Substitutions in an antibody Fv against ribonuclease VapC

The target was ribonuclease VapC from Betaproteobacteria. Its site was a largely helical surface with adjoining loops, where leucine, phenylalanine and alanine side chains lay among polar and charged ones.

Target sequence: MIYLDTSFLTPLFREEATSAKVAAFLFRQTAGTLAVSKWTAVEFASLISRDVRMGALTSGQGRRLIAEFDSMVDASLVVLIPSGNDFDLAQEYVANFATQLRGPDALHLAVAHNNGVEFIATLDDGMLSAAKKLKVSARRVIR

Starting Fv: VH: QVQLVQSGAEVKKPGASVKVSCKAFGYSFLVHPIHWVRQAPGQGLEWVGWIIIGDGKTNYAQKFQGRVTMTRDTSISTAYMELSRLRSDDTAVYYCARASWISPILEIWGQGTMVTVSS VL: DIQMTQSPSSVSASVGDRVTIACRASESISKYLNWYQQRPGKAPQLLIYAASSLESGVPSRFSGSGSGTDFTLTINSLQPEDFATYYCQQYYTQHTTFGGGTKLEIK

This is the structural model for those sequences.
């Protein structure tokens, strides 16, 4: 099972240089082997909300993208629900000050670790660096 | 408006080849695979294969291995399916369909292209 | 390749009837099954994904159920526009496959 953080998924919904490579990687995976968490949905909606506030999207466009994200998650992804233990571990991760983690990223790492995923797929260099320090498996998977 | 528009009907002789086009509108062509599905007259749906638009990699049903080639031209947002060494049982409507990014959930379908193979 | 078997191959029913269509996979596909509706002369349209999730704009009289190998599409209170052919499709593997179809005809 591969855990997808929010940074890895956004190119599917906002065309970027990495969009084609992200799509190709995900499409090759066996159904039921890709996971996100309930936290991922909150972060995605937050990104869309910011794009609407900045004038990059209309409210109608924003609602459509959130609905598309929710449908993709329902159809194709395993959804992990953060536990009290995940929040406790996330607090420990943030308290390791050498990691420079913020709470949202620490929760991703904690959920992934406590659910025994093979690795976290992420495009976020900060998460890759922090995962290495915490001995949590994370990979960019695309160049 | 998201849509797929296919090339027109074709009539071919046995042994010839056909190339059907599928032009995409209103979405990011690079991030959605294109599937090809055919339907012989009065028959069910038969999956032919898919192409990943971003890198051009393909996967074909075993029945079509060696006779089908799927390609795309990203500069004009168009996918192609070429079927060679045609025979009468290749007579069918050929559909292109856009899949969800991760799974072959065929959300958007082209109008279909009738290919008739007869002497 | 995973074989998908639909039953019955055809069914006659009246407006207002409840109809159930079955789809069986040759091996477990978890919940990764779609249902399509195809009206005569038209391209197929997605009705249901992930065995039981309705596509946007699909009427609530359609429902899907099942997991593993046995799946069911149910249409409650048939309407005139529901007389069409219905296909299941597994998307558990990259070699996706369709069922043979079930033709729903007016009695």
């Amino acid at each position: 099972m591969i855990y997808l953080d929010t940074s890895f998924l956004t190119p599917l919904f906002r065309e970027e240089a990495t969009s084609a490579k992200v799509a190709a990687f995900l499409f090759r995976q066996t159904a039921g082997t890709l996971a996100v968490s309930k936290w991922t949905a909150v972060e995605f909606a937050s990104l869309i909300s910011r794009d609407v506030r900045m004038g990059a999207l209309t409210s109608g466009q924003g609602r459509r993208l959130i609905a598309e994200f929710d449908s993709m998650v329902d159809a194709s992804l395993v959804v992990l629900i953060p536990s009290g233990n995940d929040f406790d571990l996330a607090q420990e991760y943030v308290a390791n000050f050498a990691t420079q983690l913020r709470g949202p990223d620490a929760l991703h790492l904690a959920v992934a670790h406590n659910n025994g995923v093979e690795f976290i797929a992420t495009l976020d260099d900060g998460m890759l660096s922090a995962a290495k320090k915490l001995k949590v498996s994370a990979r960019r998977v695309i160049r | 408006q998201v849509q797929l528009v296919q090339s027109g009907a074709e009539v071919k002789k046995p042994g010839a080849s056909v190339k059907v086009s599928c032009k995409a509108f209103g979405y990011s062509f690079l991030v959605h695979p294109i599937h090809w599905v055919r339907q012989a007259p009065g028959q069910g749906l038969e999956w032919v294969g898919w192409i990943i638009i971003g890198d051009g990699k393909t996967n074909y049903a075993q029945k079509f291995q060696g006779r089908v080639t799927m390609t795309r031209d990203t500069s004009i947002s168009t996918a192609y399916m070429e079927l060679s060494r045609l025979r009468s049982d290749d007579t069918a409507v050929y559909y292109c369909a856009r899949a969800s990014w991760i799974s072959p959930i065929l959300e958007i379908w082209g109008q279909g292209t009738m290919v008739t193979v007869s002497s | 390749d995973i074989q998908m078997t639909q039953s019955p191959s055809s069914v006659s029913a009246s407006v207002g009837d409840r109809v159930t269509i079955a789809c069986r996979a040759s091996e477990s596909i978890s919940k990764y099954l779609n249902w399509y509706q195809q009206r005569p002369g038209k391209a197929p349209q997605l009705l249901i994904y992930a065995a039981s999730s309705l596509e946007s704009g699909v009427p609530s009289r359609f429902s899907g159920s099942g997991s593993g190998t046995d799946f069911t599409l149910t249409i409650n209170s048939l309407q005139p526009e529901d007389f069409a052919t219905y296909y299941c499709q597994q998307y558990y593997t990259q070699h996706t496959t369709f069922g043979g179809g079930t033709k729903l005809e007016i009695k």

All structures were predicted, and the effects on binding were computed from their interfaces rather than measured. Binder residues carry H: for the heavy chain or L: for the light chain, and target residues have no prefix. Numbering is sequential along each chain.

In the starting model, the heavy chain covered Leu12, Phe27, Arg28 and Met72, while the light chain met the loop at Ala31 and Gly32 and the helix at Asp74 and Ala75. Each mutant was made from, and compared with, the best design so far, called the baseline.

The first mutant changed H: serine 103 to threonine in CDR-H3, where the serine hydrogen-bonded to Ser76. It ranked about the same, and the starting design remained the baseline. Threonine kept the hydrogen bond, as might be expected of another hydroxyl side chain, and L:Gln94 came to rest against Arg28.

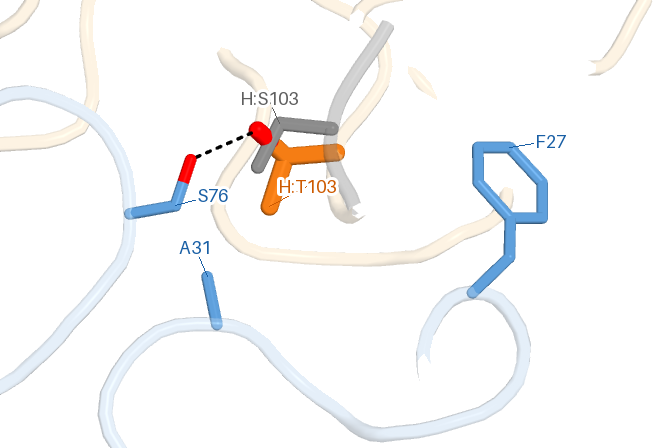
H: serine 103 to threonine, with the old side chain in gray, the new one in orange, and target residues Phe27, Ala31 and Ser76 in blue. The close-ups each come from a single predicted structure, whose polar contacts are dashed; the description keeps to bonds found in a majority of the models.

In the same loop, the next substitution was H: tryptophan 101 to proline. The indole had lain against Leu12, Phe13 and Met72. This mutant ranked far better and became the baseline. Proline retained only Leu12 of those partners, but H:Val31 and H:Ile102 now reached that leucine too. Removing the bulky ring may have let the neighboring side chains settle onto the target, and proline may also have steadied the loop by restricting its backbone.

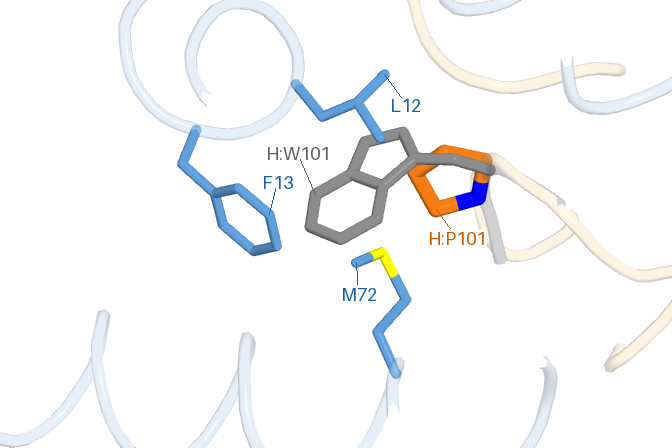
H: tryptophan 101 to proline, beside Leu12, Phe13 and Met72 of the target.

Changing H: glycine 54 to aspartate added a charge in CDR-H2, where glycine had only grazed Ala20. The ranking hardly moved, so glycine stayed. Aspartate made fuller contact with Ala20, while H:Val31, H:Pro101 and H:Ile102 all lost touch with Leu12. The gain and the losses may have offset each other.

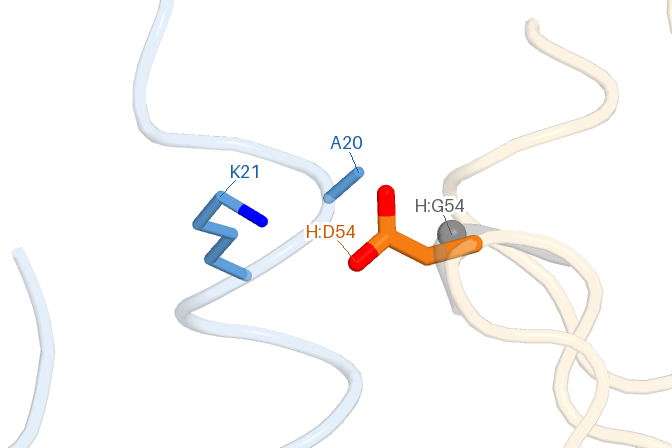
H: glycine 54 to aspartate, with target residues Ala20 and Lys21.

Back in CDR-H3, H: serine 100 to lysine replaced a residue in marginal contact with Phe27. The mutant ranked level with the baseline and was set aside. The longer side chain formed a hydrogen bond with Ser71, which perhaps only repaid the cost of ordering a flexible lysine.

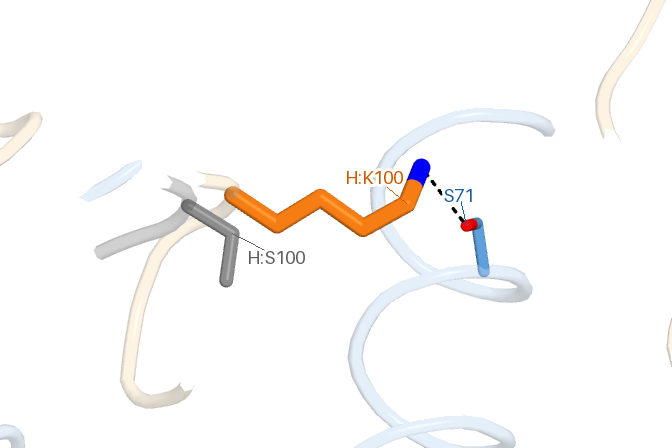
H: serine 100 to lysine, shown with the target's Ser71.

The substitution of H: proline 104 to leucine altered a CDR-H3 residue that sat against Phe27. It ranked worse and was dropped. Leucine still met Phe27, but H:Ile102 lost its contact with Leu12. The proline ring probably helped shape the loop in a way that a more flexible hydrophobic residue could not.

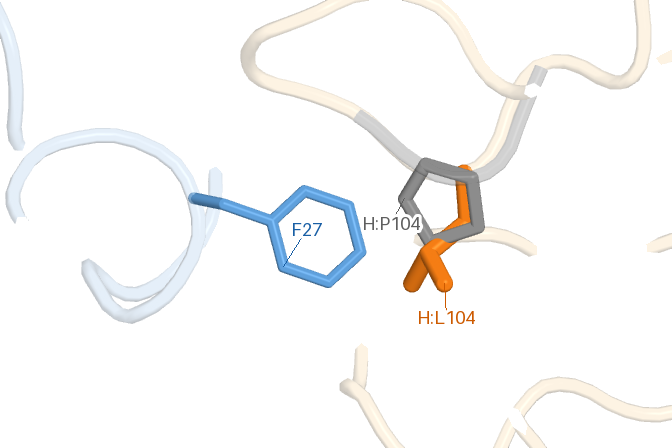
H: proline 104 to leucine, next to the target's Phe27.

One mutant combined H: aspartate 55 to glutamate in CDR-H2 with L: tyrosine 32 to methionine in CDR-L1. The aspartate had formed a salt bridge with Arg28, and the tyrosine had covered Ala31 and Gly32. Together they ranked worse, and neither was kept. Glutamate preserved the salt bridge and also touched Ala24, whereas methionine held Ala31 but not Gly32. Elsewhere, L:Tyr92 gained contact with Ala31, and L:Gln94 lost its hydrogen bond to the Arg28 backbone. Poorer coverage of the target loop was a plausible cause, though this mutant could not separate the two substitutions.

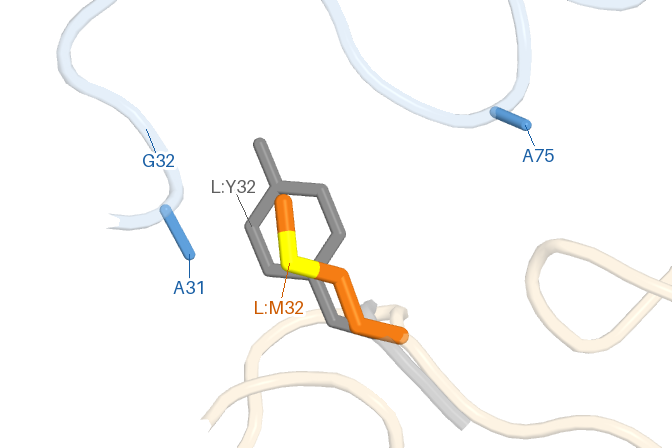
L: tyrosine 32 to methionine, with target residues Ala31, Gly32 and Ala75.

In CDR-H1, H: serine 28 to glycine was made at a residue that hydrogen-bonded to Glu15. The ranking was essentially unchanged, and the baseline stood. Glycine had no consistent contact with the target, while H:Val31 picked up Ala23. The hydrogen bond seemed to be worth little, possibly because water could serve Glu15 equally well.

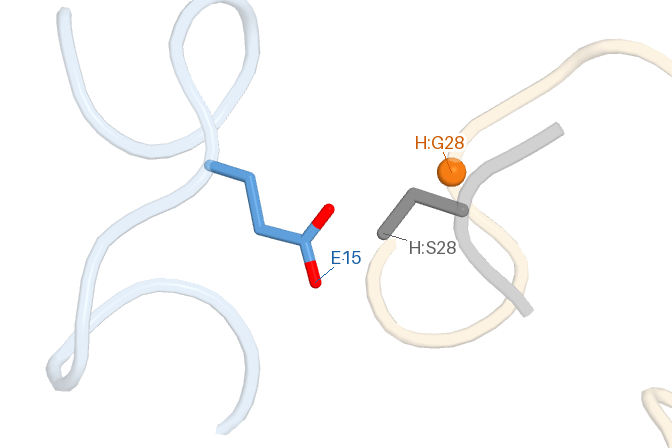
H: serine 28 to glycine, near the target's Glu15.

Next came H: glycine 54 to histidine, again replacing the residue that brushed Ala20. This ranked neither better nor worse and was not carried forward. Histidine lay against Ala20 and Lys21, but H:Val31, H:Pro101 and H:Ile102 parted from Leu12. As with aspartate, a side chain here appeared to trade contact in one place for contact in another.

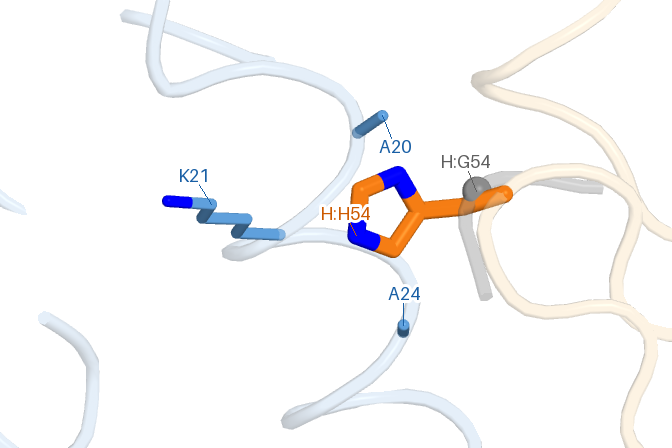
H: glycine 54 to histidine, with Ala20, Lys21 and Ala24 of the target.

The light-chain residue covering Ala31 and Gly32 was then changed alone, from L: tyrosine 32 to alanine. The result ranked worse, and tyrosine was retained. Alanine made no lasting contact with the target, and a new contact between H:Val31 and Ala23 did not compensate. A broad, flat ring likely suited this loop, whose small residues leave the backbone accessible, an inference that also fitted the methionine mutant.

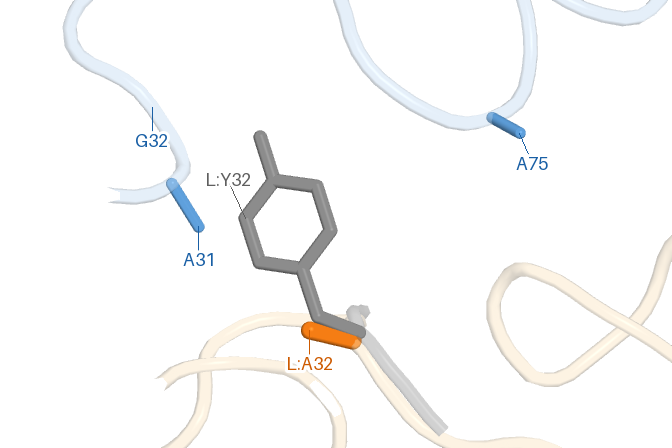
L: tyrosine 32 to alanine, with target residues Ala31, Gly32 and Ala75.

With H: valine 31 to tyrosine, an aromatic ring replaced a CDR-H1 side chain that touched Leu12 and Ser19. This mutant ranked worse and was discarded. Tyrosine hydrogen-bonded to Glu15 and lay along Glu15, Ser19 and Ala20, and L:Tyr92 gained a backbone-to-backbone hydrogen bond with Ala31. However, neither H:Tyr31 nor H:Pro101 touched Leu12. Since the mutants at H:Gly54 had lost Leu12 without penalty, that loss was at most a partial explanation, and the large ring may also have fitted poorly against the helix.

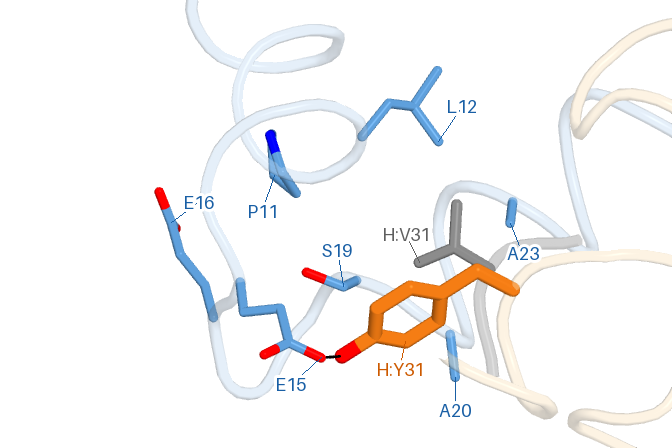
H: valine 31 to tyrosine, among target residues including Leu12, Glu15, Ser19 and Ala20.

The substitution of H: serine 103 to threonine then recurred, now with H:Pro101 present and the serine still hydrogen-bonded to Ser76. This time it ranked worse, so serine stayed. Threonine kept the bond and added close contact with Ser76, so the contacts did not explain the drop. Its branched side chain may have been harder to accommodate once the loop contained the extra proline.

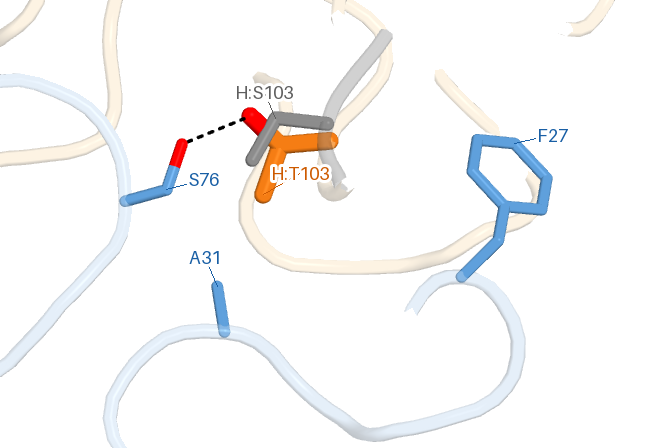
H: serine 103 to threonine, with Phe27, Ala31 and Ser76 of the target.

Another mutant paired H: valine 31 to alanine with H: isoleucine 52 to glycine. The valine had touched Leu12 and Ser19, and the isoleucine, in CDR-H2, had nestled among Ala24, Phe27 and Arg28. The pair ranked far worse and was rejected. Alanine kept only Leu12, and glycine made no stable contact. Although H:Asp55 gained Ala24, H:Ser28 lost its bond to Glu15 and H:Ile102 lost Leu12. A gap in the hydrophobic packing beside Phe27 seemed the likeliest cause, but neither substitution was tested alone.

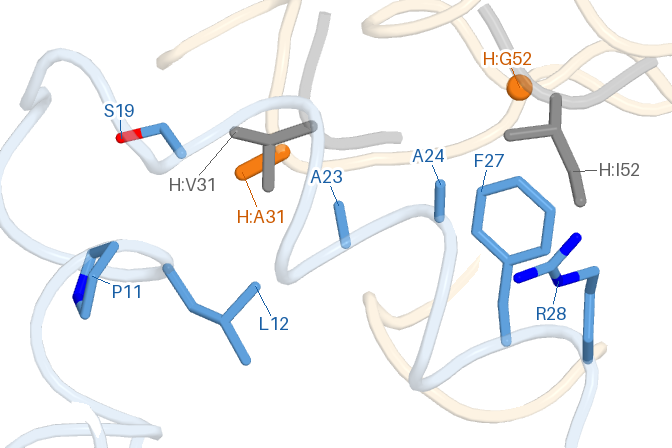
H: valine 31 to alanine and H: isoleucine 52 to glycine, with target residues including Leu12, Ser19, Ala24, Phe27 and Arg28.

The hydrogen-bond partner of Glu15 was changed again, from H: serine 28 to alanine. The mutant ranked on a par with the baseline and was not adopted. Alanine only skimmed Glu15, which supported the inference from glycine that the hydroxyl was dispensable.

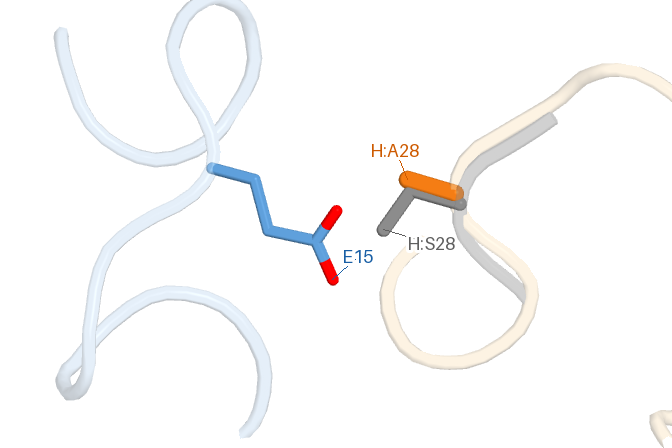
H: serine 28 to alanine, beside the target's Glu15.

In CDR-L2, L: alanine 50 to arginine put a positive side chain where alanine had lightly touched Asp74 and Ala75. It ranked worse, leaving the baseline as it was. Arginine met Ala75 and hydrogen-bonded to the backbone of Asp74 without forming a salt bridge, while L:Lys31 lost its own bond to that backbone. Contacts also appeared between H:Val31 and Ala23 and between H:Ile105 and Ala75. Arginine may simply have displaced an existing partner while bringing extra bulk and like charge near the lysine.

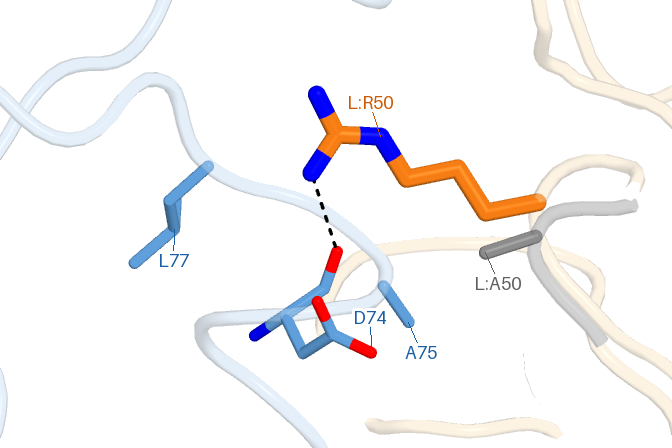
L: alanine 50 to arginine, with target residues Asp74, Ala75 and Leu77.

The next mutant joined H: serine 28 to asparagine with H: lysine 57 to aspartate. The serine had hydrogen-bonded to Glu15, and the lysine, in CDR-H2, had been just within reach of Arg28. It ranked better, and both substitutions entered the baseline. Asparagine rested against Glu15 without the hydrogen bond, aspartate formed a salt bridge with Arg28, and H:Val31 exchanged Leu12 for Ala23. Replacing a like charge with an opposite one beside Arg28 was the more plausible source of the gain, given the neutral results at H:Ser28, but no mutant isolated it.

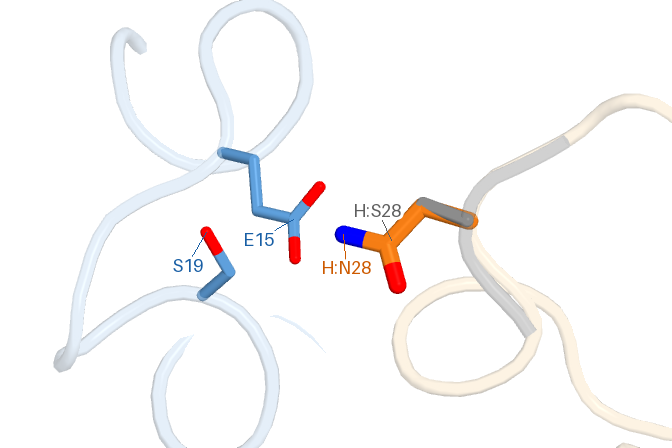
H: serine 28 to asparagine, with Glu15 and Ser19 of the target.

At the base of CDR-H3, H: alanine 99 to serine changed a residue with no persistent target contact. This mutant ranked better and was taken as the baseline. Serine made only glancing contact with Phe27, too little to explain the result. Its hydroxyl may have helped support the loop from within.

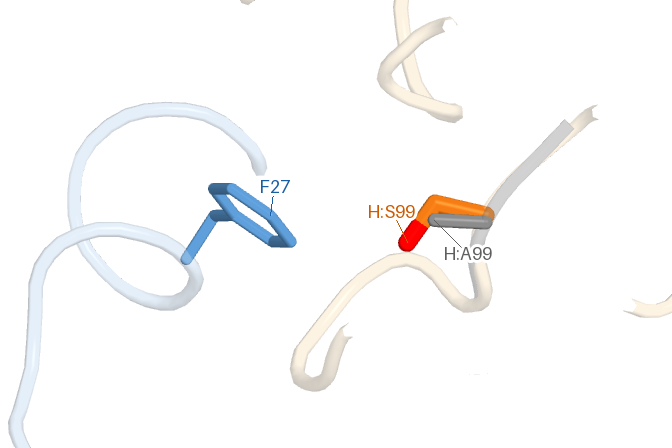
H: alanine 99 to serine, shown with the target's Phe27.

That mutant was the best design overall. It carried H:Asn28, H:Asp57, H:Ser99 and H:Pro101 with an unchanged light chain, ranked far better than the start, and had a confidently predicted interface.

Final Fv: VH: QVQLVQSGAEVKKPGASVKVSCKAFGYNFLVHPIHWVRQAPGQGLEWVGWIIIGDGDTNYAQKFQGRVTMTRDTSISTAYMELSRLRSDDTAVYYCARSSPISPILEIWGQGTMVTVSS VL: DIQMTQSPSSVSASVGDRVTIACRASESISKYLNWYQQRPGKAPQLLIYAASSLESGVPSRFSGSGSGTDFTLTINSLQPEDFATYYCQQYYTQHTTFGGGTKLEIK

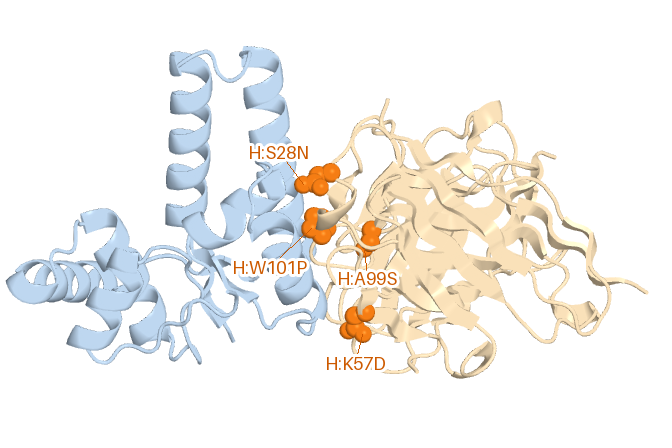
The whole final complex, with the target in pale blue, the binder in pale orange, and the side chains that differ from the start as orange spheres.

Against this target, the predictions favored a closely fitted hydrophobic center. H:Pro33, H:Trp50, H:Ile52 and H:Pro104 surrounded Phe27, while H:Ile102 reached Leu12, Leu26, Met72 and Leu77. In CDR-H3 they preferred compact residues: H:Pro101 over tryptophan, H:Pro104 over leucine, H:Ser99 over alanine and, with H:Pro101 present, H:Ser103 over threonine as the partner of Ser76.

Around that center, the favored design offered Arg28 the acidic side chains of H:Asp55 and H:Asp57, laid the aromatic L:Tyr32 over Ala31 and Gly32, and met Asp74 with L:Lys31, L:Tyr49 and L:Ser53. Positions H:28 and H:54 tolerated the residues tried. The predictions argued against bulky side chains at H:31, H:101 and L:50, against removing the ring at L:32, and against trimming H:Val31 and H:Ile52 together. An added hydrogen bond or a larger side chain was not in itself enough to improve predicted binding.